# Recognizing an arginine-bordered nonpolar surface on a DUF4347 protein

Exposed leucine, proline and valine side chains invite burial, but when arginines and backbone polar groups lie among them, a partner must also replace the hydrogen bonds of the water it displaces. One site on the DUF4347 domain-containing protein of Actinoplanes tereljensis posed this problem to a 73-residue, three-helix minibinder. All structures here were modeled, so every effect on binding is a prediction.

Target sequence: MPVTDHPPLNVASPDCAKAFYAGLHPRCVRLHHAAGLADLRRVLARHRAAGLITLDLIGHSTRHHHLLRLGATPIDMLNPVVARFFRTLTLPPTIAAVRLLGCETAVSDAGRRTLRLLAHALRIPVYGTLAPLLKSHSNADGFDPAFRHLLVEAAALPTGAGRW

Starting binder: MSEEELSFLLYDMYEKFFDEYEDEFDDDFDEDKFSAAIYLRFLKFLYRRLRGSKRGRQLIRLALRYYRENYLQ

Structure prediction before any mutation:
Amino acid sequence: MPVTDHPPLNVASPDCAKAFYAGLHPRCVRLHHAAGLADLRRVLARHRAAGLITLDLIGHSTRHHHLLRLGATPIDMLNPVVARFFRTLTLPPTIAAVRLLGCETAVSDAGRRTLRLLAHALRIPVYGTLAPLLKSHSNADGFDPAFRHLLVEAAALPTGAGRW
Amino acid sequence: MSEEELSFLLYDMYEKFFDEYEDEFDDDFDEDKFSAAIYLRFLKFLYRRLRGSKRGRQLIRLALRYYRENYLQ
């Protein structure tokens, strides 16, 4: 999908110090931090870009369901407050896709459901991950395109019964 | 109905819930301070509207399981 070729806007959970952004240059892509949804909104409100980008949310996944966390806040579309946030969010038009860069965010039933509901709410492509993310999967600009095969788009997931 | 299908229906019911409680959630509501009390109000909303149908009871059971797993532990 050509949308994955756009440079990322990197928004990382503050507690995600060592996993998949340890290789990011301190200034290379203007790494932003978000300890929850309010911080994410602030980053998006201040962002300006001349061309198309991806929004890369970077964080640990929850232990049981492998849902991406920003700070203590899991991105869980069965939480009505989280769902309302994304349903009412006005993304800058330069954001061409959202990528949930935690470990295995596309693997569990809850993770796949979240990706599909986010894609529905945001009306742009949403990606999750098929594997644990390691620092070697990132370069100075963010997620390394050489590892694109670890990403899966919500639209490519089977609907219904979890046929894996 | 599968849990995925029920999850989409639950998502659609959130819009109706927030429309009904618009005044309480549109005054700079802090999404990071979501509470069990707000979820209990959503459960009451579901019960009030949907208790009479099989699909509605399935949806209420999904929402109750989510509440128990996330707020009563």
């Amino acid at each position: 999908m050509p949308v994955t070729d756009h440079p990322p806007l990197n928004v990382a959970s503050p507690d995600c110090a060592k996993a998949f952004y340890a290789g990011l240059h301190p200034r290379c892509v203007r790494l932003h931090h978000a300890a929850g949804l309010a911080d994410l909104r602030r980053v998006l409100a201040r962002h300006r870009a001349a061309g198309l980008i991806t929004l890369d949310l970077i964080g640990h996944s929850t232990r049981h369901h492998h849902l991406l966390r920003l700070g203590a806040t899991p991105i869980d579309m069965l939480n009505p407050v989280v769902a309302r946030f994304f349903r009412t969010l006005t993304l800058p038009p330069t954001i061409a896709a959202v990528r949930l860069l935690g470990c295995e965010t596309a693997v569990s039933d809850a993770g796949r459901r979240t990706l599909r509901l986010l894609a529905h709410a945001l009306r742009i492509p949403v990606y999750g991950t098929l594997a644990p993310l390691l620092k070697s999967h990132s370069n100075a600009d963010g997620f390394d395109p050489a590892f694109r095969h670890l990403l899966v788009e919500a639209a490519a997931l089977p609907t219904g019964a979890g046929r894996w | 109905m599968s849990e995925e299908e029920l999850s989409f229906l639950l998502y659609d019911m959130y819009e109706k819930f927030f429309d009904e409680y618009e005044d309480e959630f549109d005054d700079d509501f802090d999404e990071d301070k979501f509470s069990a009390a707000i979820y209990l109000r959503f459960l009451k909303f579901l019960y009030r509207r949907l208790r009479g149908s099989k699909r509605g009871r399935q949806l209420i059971r999904l929402a109750l399981r989510y509440y128990r797993e996330n707020y009563l532990q």

Each variant was made from, and compared with, the best design so far, called the incumbent.

## 1. Tyr14 to Met, Leu62 to Phe

In the binder's first helix, Tyr14 lay against target Leu78, Asn79, Pro80 and Ala83, hydrogen-bonding to the Leu78 backbone. Leu62, in the third helix, had no lasting contact. Predicted binding became much stronger, and both changes were kept. Met14 covered target Leu78 and Pro80, while Phe62 also reached Leu78. Burying that leucine may have outweighed the lost hydrogen bond, though neither change was tested alone.

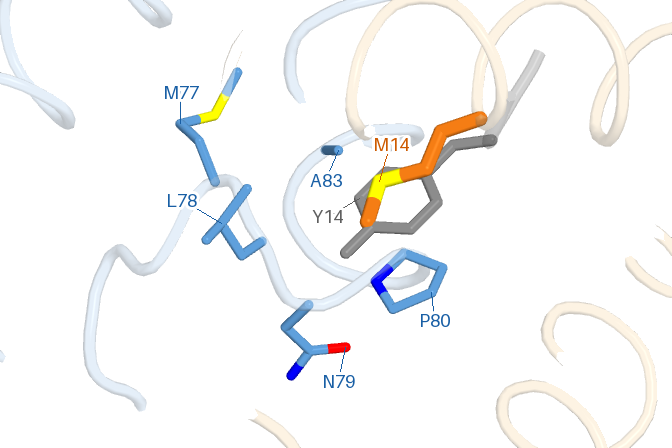
Tyr14 to Met, with the old side chain gray, the new one orange, and target residues including Leu78 and Pro80 blue. Throughout, dashed lines are the polar contacts of just the one model drawn; the text goes by what most predictions agree on, which may be fewer bonds.

## 2. Phe8 to Trp

Phe8, in the first helix, rested on target Arg116 and Leu117. The change was predicted to be helpful and was carried forward. Trp8 kept both partners and added target Trp164, suggesting that the larger ring covered more surface.

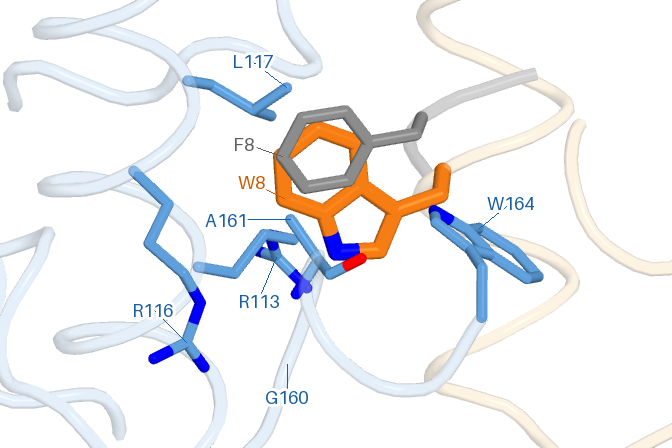
Phe8 to Trp, near target Arg116, Leu117 and Trp164.

## 3. Glu3 to Lys, Asp32 to Glu

Glu3, in the first helix, had no steady partner. Asp32, in the loop after that helix, hydrogen-bonded to target Thr73 and the backbone of Leu37 and Ala38. The variant was predicted to bind more weakly. Neither new residue engaged the target, making the lost loop bonds the likely cause.

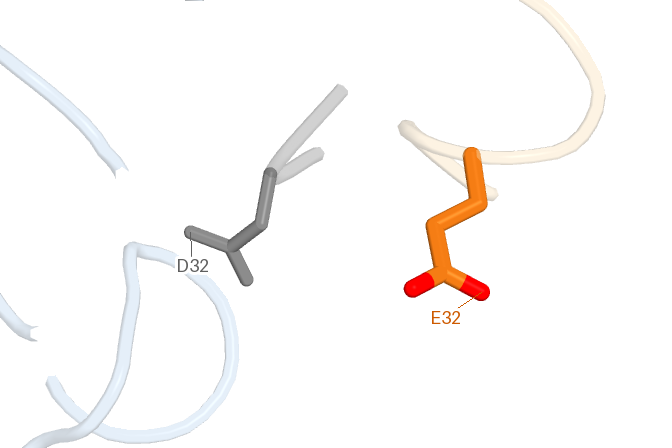
Asp32 to Glu, with the old binder overlaid on the new pose.

## 4. Ser2 to Thr, Asp32 to Glu, Ala37 to Leu

Binder Asp32 held target Leu37, Ala38 and Thr73, whereas binder Ser2 and second-helix Ala37 made no regular contact. Together the changes were predicted to be harmless, and the incumbent stayed. Here Glu32 preserved the aspartate's bonds and Thr2 touched target Ala161. The longer acid could apparently fit in some settings.

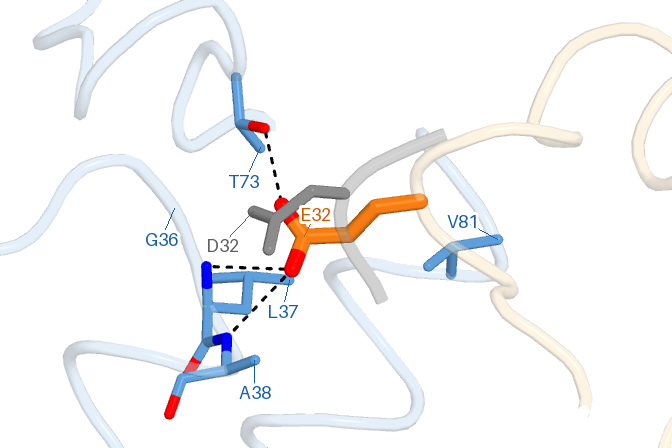
Asp32 to Glu, beside target Leu37, Ala38 and Thr73.

## 5. Leu10 to Gln, Phe25 to Tyr, Glu31 to Ala

First-helix Leu10 grazed target Leu78. In the binder's loop, Phe25 touched target Arg84, while Glu31 formed a salt bridge with Arg41 and contacted Ala38 and Phe85. Predicted binding was essentially unchanged, and nothing was kept. Gln10 bonded to the target's Leu78 backbone, Tyr25 disengaged, and Ala31 touched target Leu37 and Phe85. Either gains offset losses or the salt bridge contributed little.

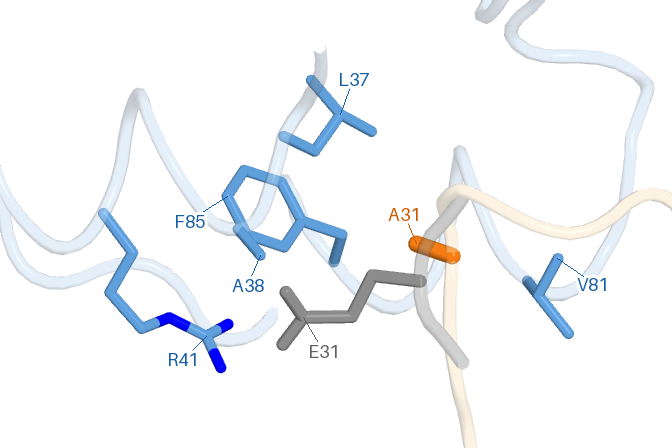
Glu31 to Ala, near target Leu37, Arg41 and Phe85.

## 6. Glu4 to Val, Ser35 to Arg, Tyr66 to Phe

First-helix Glu4 paired with target Arg163 and bonded to the Gly160 backbone. Loop residue Ser35 skimmed target Val81, and third-helix Tyr66 hydrogen-bonded to target Asp76. Predicted binding was far weaker. Arg35 leaned on target Val81, but Val4 made only glancing contacts and Phe66 retained only Leu78. Removing polar links at two sites plausibly caused the drop, although the individual costs remained unknown.

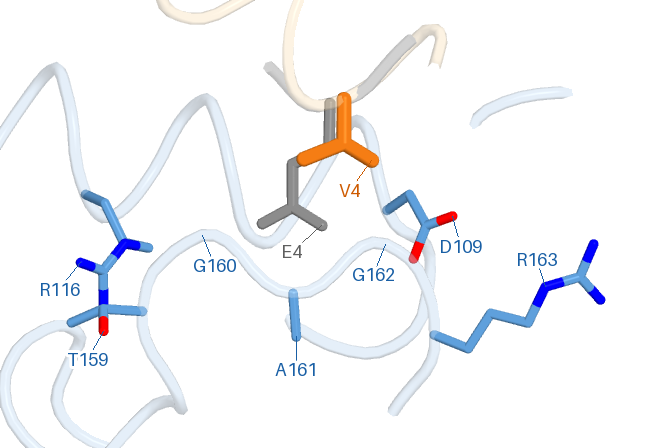
Glu4 to Val, near target Gly160, Ala161 and Arg163.

## 7. Met14 to Leu, Glu31 to Gln

Met14 covered target Leu78 and Pro80, and Glu31 engaged target Ala38, Arg41 and Phe85. The pair of changes was predicted to be harmful. Leu14 kept the same partners, while Gln31 retained only Phe85. Because variant 5 had tolerated losing the salt bridge, the fit of the branched leucine may also have mattered.

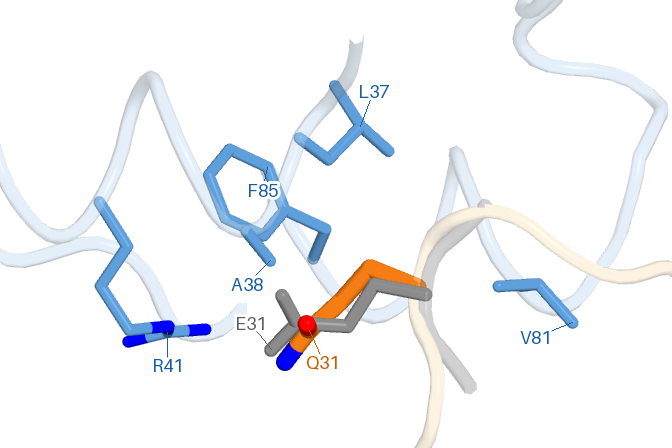
Glu31 to Gln, with target Ala38, Arg41 and Phe85.

## 8. Asp32 to Glu

Asp32 sat against target Gly36 and bonded to Leu37, Ala38 and Thr73. With this change alone, predicted binding weakened. Glu32 lost all these contacts. Since the charge was conserved, the extra methylene probably made the carboxylate harder to position against the target backbone.

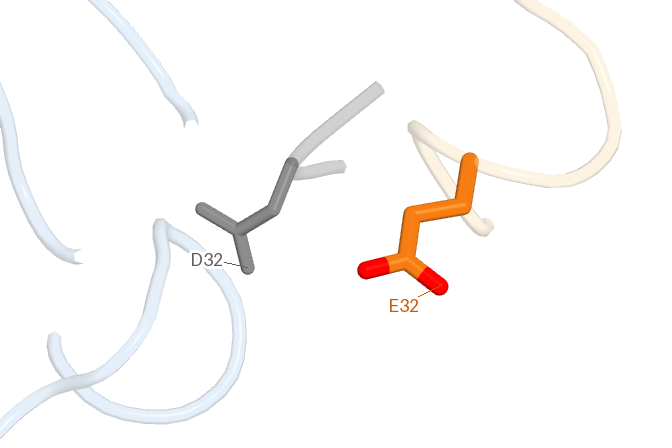
Asp32 to Glu, with the earlier binder superimposed on the new pose.

## 9. Ser2 to Thr, Phe18 to His, Phe34 to Met

Ser2 lacked a partner, first-helix Phe18 lay against target Pro80, Ala83, Arg84 and Arg87, and loop residue Phe34 touched target Asn79. Predicted to bind more tightly, this variant became the incumbent. His18 hydrogen-bonded to target Arg87 and the Pro80 backbone, Thr2 stayed free, and Met34 made only light contact. Binder Tyr39 also gained a bond to target Asn79. Histidine can both donate and accept hydrogen bonds, which may have suited this polar edge, but its contribution was not isolated.

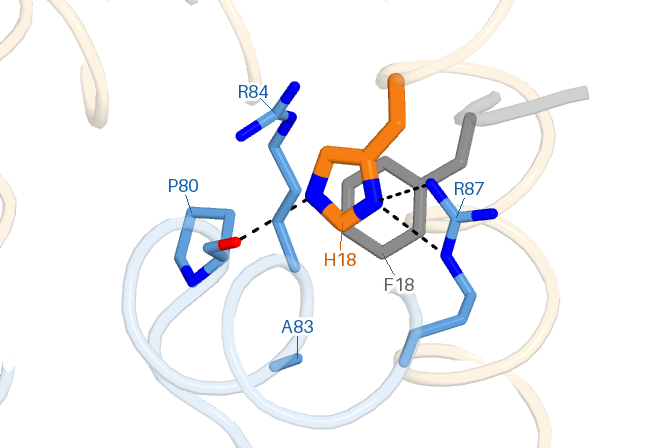
Phe18 to His, among target Pro80, Ala83, Arg84 and Arg87.

## 10. Asp32 to Glu, Ile38 to Val, Tyr39 to Met

Asp32 held target Leu37, Ala38 and Thr73. In the binder's second helix, Ile38 touched target Val81 and Tyr39 bonded to Asn79. The combination was predicted to be harmful. Val38 and Met39 still packed around target Pro80, but the Tyr39 bond vanished and Glu32 merely brushed Thr73. The lost loop bonds were again a likely cost.

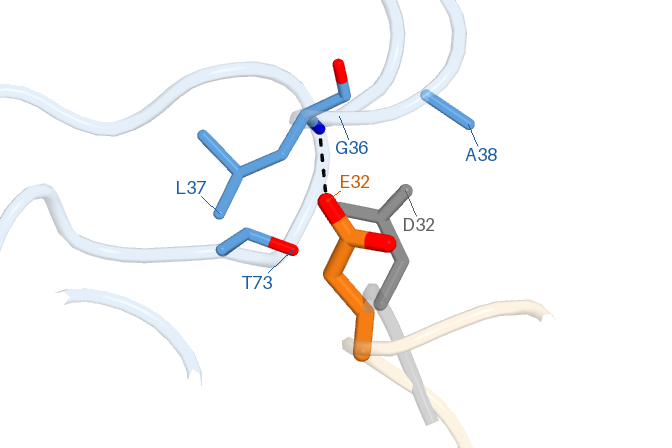
Asp32 to Glu, with target Gly36, Leu37, Ala38 and Thr73.

## 11. Phe29 to Met

Phe29, in the binder's loop, rested on target Val81. Replacing it weakened predicted binding. Met29 found no steady partner, suggesting that a rigid ring covered the valine better than a flexible chain could.

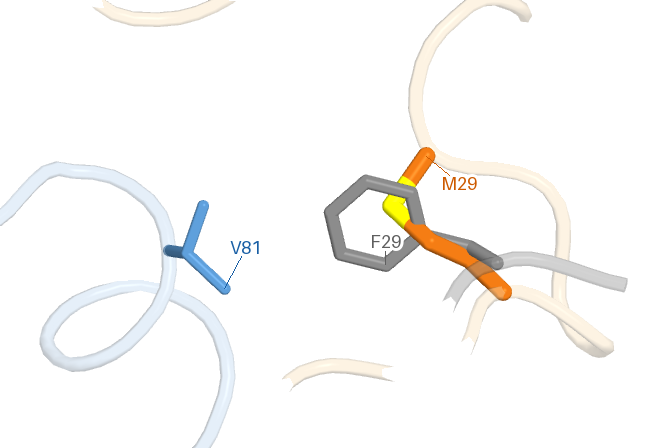
Phe29 to Met, beside target Val81.

## 12. Glu3 to Lys, Asp32 to Glu, Arg65 to Lys

Glu3 and third-helix Arg65 had no persistent contacts, while Asp32 bonded to target Leu37, Ala38 and Thr73. Weaker binding was predicted. Lys3 paired with target Asp109 and both lysines reached Trp164, but Glu32 detached and binder Glu31 lost its salt bridge. The new contacts apparently could not compensate for the loop.

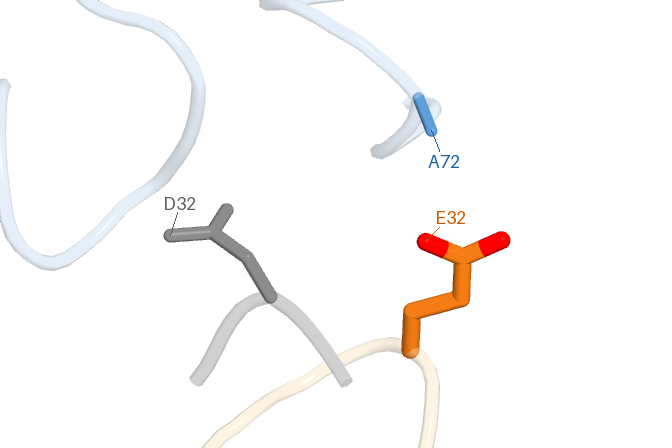
Asp32 to Glu, with target Ala72 and the old binder overlaid on the new pose.

## 13. Glu3 to Lys, Glu31 to Ser, Asp32 to Glu

Glu3 was unengaged, Glu31 contacted target Arg41 and Phe85, and Asp32 held its usual hydrogen bonds. This variant was predicted to bind more weakly. The binder shifted, with Lys3 reaching target Gly162 and Trp164, Ser31 only grazing Thr73, and Glu32 coming free. Release of the loop probably accounted for the decline.

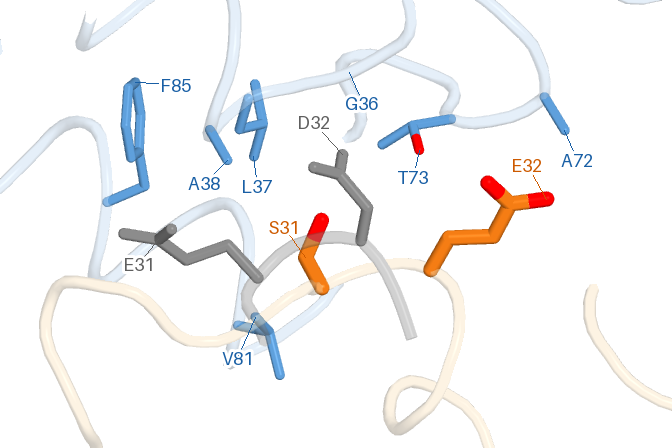
Glu31 to Ser and Asp32 to Glu, near target Leu37, Thr73 and Phe85.

## 14. His18 to Leu, Phe25 to Tyr, Tyr39 to Met

His18 bonded to target Pro80 and Arg87, Phe25 touched target Arg84, and Tyr39 bonded to target Asn79. The changes were predicted to be harmful. Tyr25 gained a hydrogen bond to Arg84, but Leu18 offered only packing and Met39 scarcely reached the target. The hydrogen bonds lost may have outweighed the gain.

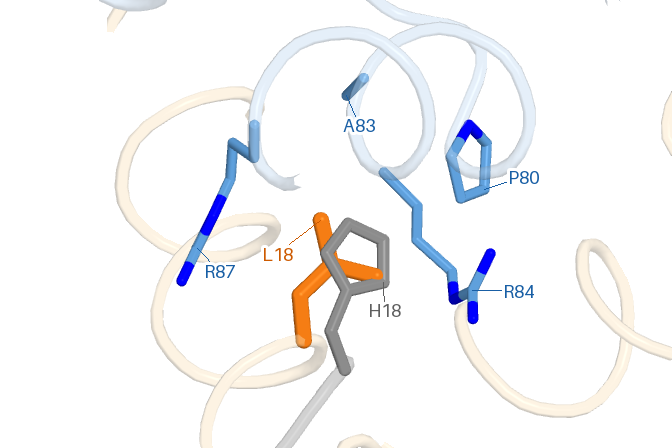
His18 to Leu, among target Pro80, Ala83, Arg84 and Arg87.

## 15. His18 to Phe, Glu31 to Phe, Met34 to Asp

His18 linked target Pro80 and Arg87, Glu31 paired with target Arg41, and Met34 lightly touched target Thr73, Asn79 and Val82. Predicted binding was weaker. Phe18 lay on target Pro80 and Arg84, Phe31 on Val81 and Phe85, and Asp34 had no partner. Aromatic packing seemingly failed to replace the polar interactions.

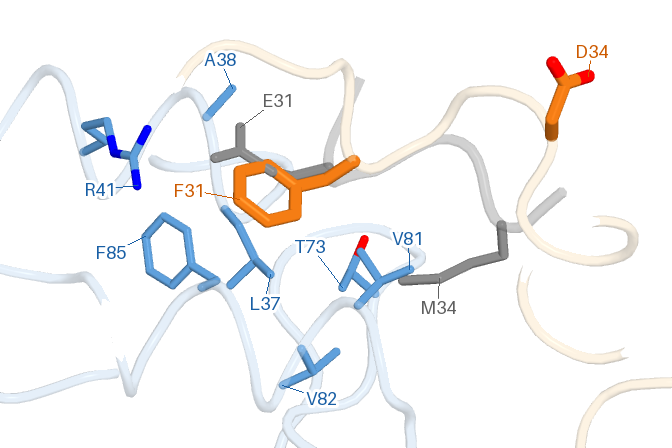
Glu31 to Phe and Met34 to Asp, near target Arg41, Val81 and Phe85.

## 16. Met34 to Asn, Tyr39 to Met

Met34 skimmed the target, while Tyr39 bonded to target Asn79 and covered Pro80. The pair was predicted to be harmless, and the incumbent remained. Asn34 grazed target Val81, and Met39 preserved the tyrosine's packing. Binder Ser35 took up a bond to Asn79, perhaps standing in for the missing hydroxyl.

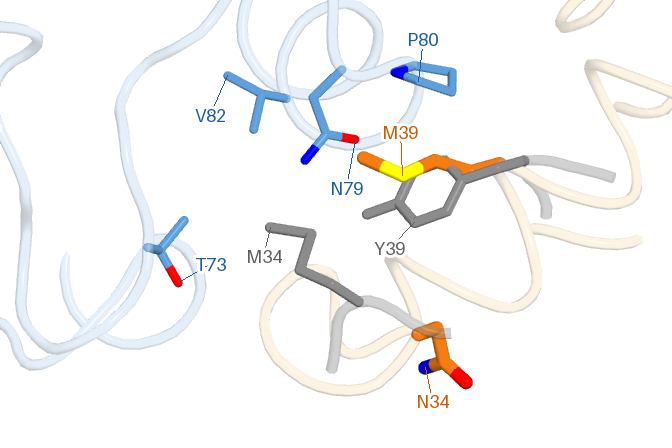
Tyr39 to Met and Met34 to Asn, with target Thr73, Asn79, Pro80 and Val82.

## 17. Asp32 to Glu, Ile38 to Val

Asp32 bonded to target Leu37, Ala38 and Thr73, and binder Ile38 touched target Val81. The variant was predicted to bind more weakly. Val38 kept its partner, but Glu32 disengaged and binder Glu31 lost target Arg41 and Phe85. As in variant 8, the longer acid was the probable cause.

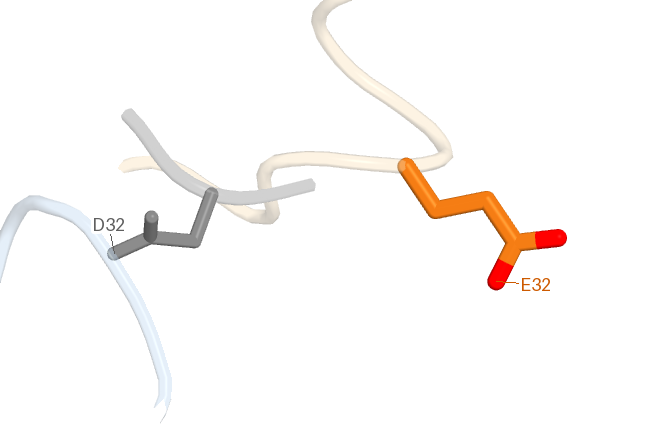
Asp32 to Glu, with the previous binder laid over the new pose.

## What the predictions favored

Variant 9 was the best design overall, with much stronger predicted binding than the start. It carried Thr2, Trp8, Met14, His18, Met34 and Phe62.

Final binder: MTEEELSWLLYDMMEKFHDEYEDEFDDDFDEDKMSAAIYLRFLKFLYRRLRGSKRGRQLIRFALRYYRENYLQ

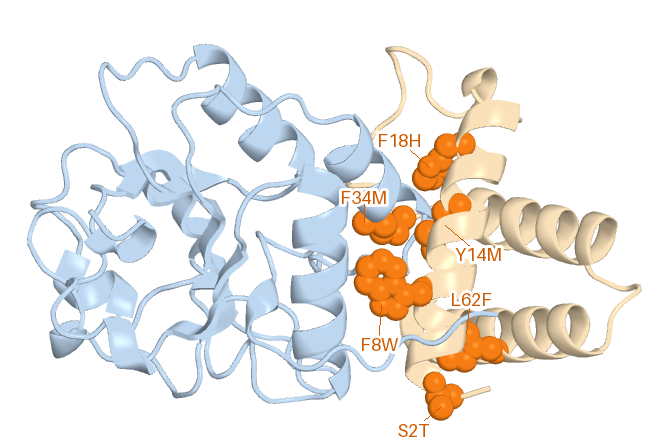
The final complex, with the target pale blue, the binder pale orange, and side chains that differ from the start as orange spheres.

The predictions favored nonpolar cover for the target's exposed hydrophobic residues: binder Met14 and Phe62 together over Leu78, the large ring of Trp8 against Leu117 and neighboring Arg116, and aromatic Phe29 on Val81. Around these, they favored well-placed polar groups. The clearest was the short carboxylate of binder Asp32 at target Leu37, Ala38 and Thr73. Support for hydrogen-bonding His18 and Tyr66 and for acidic Glu4 came only from combined changes.

Binder positions 31, 34 and 39 tolerated replacement in some combinations. The predictions argued against methionine at binder position 29, against stripping several polar links at once, and against lengthening Asp32, which usually cost that residue its hold on the target.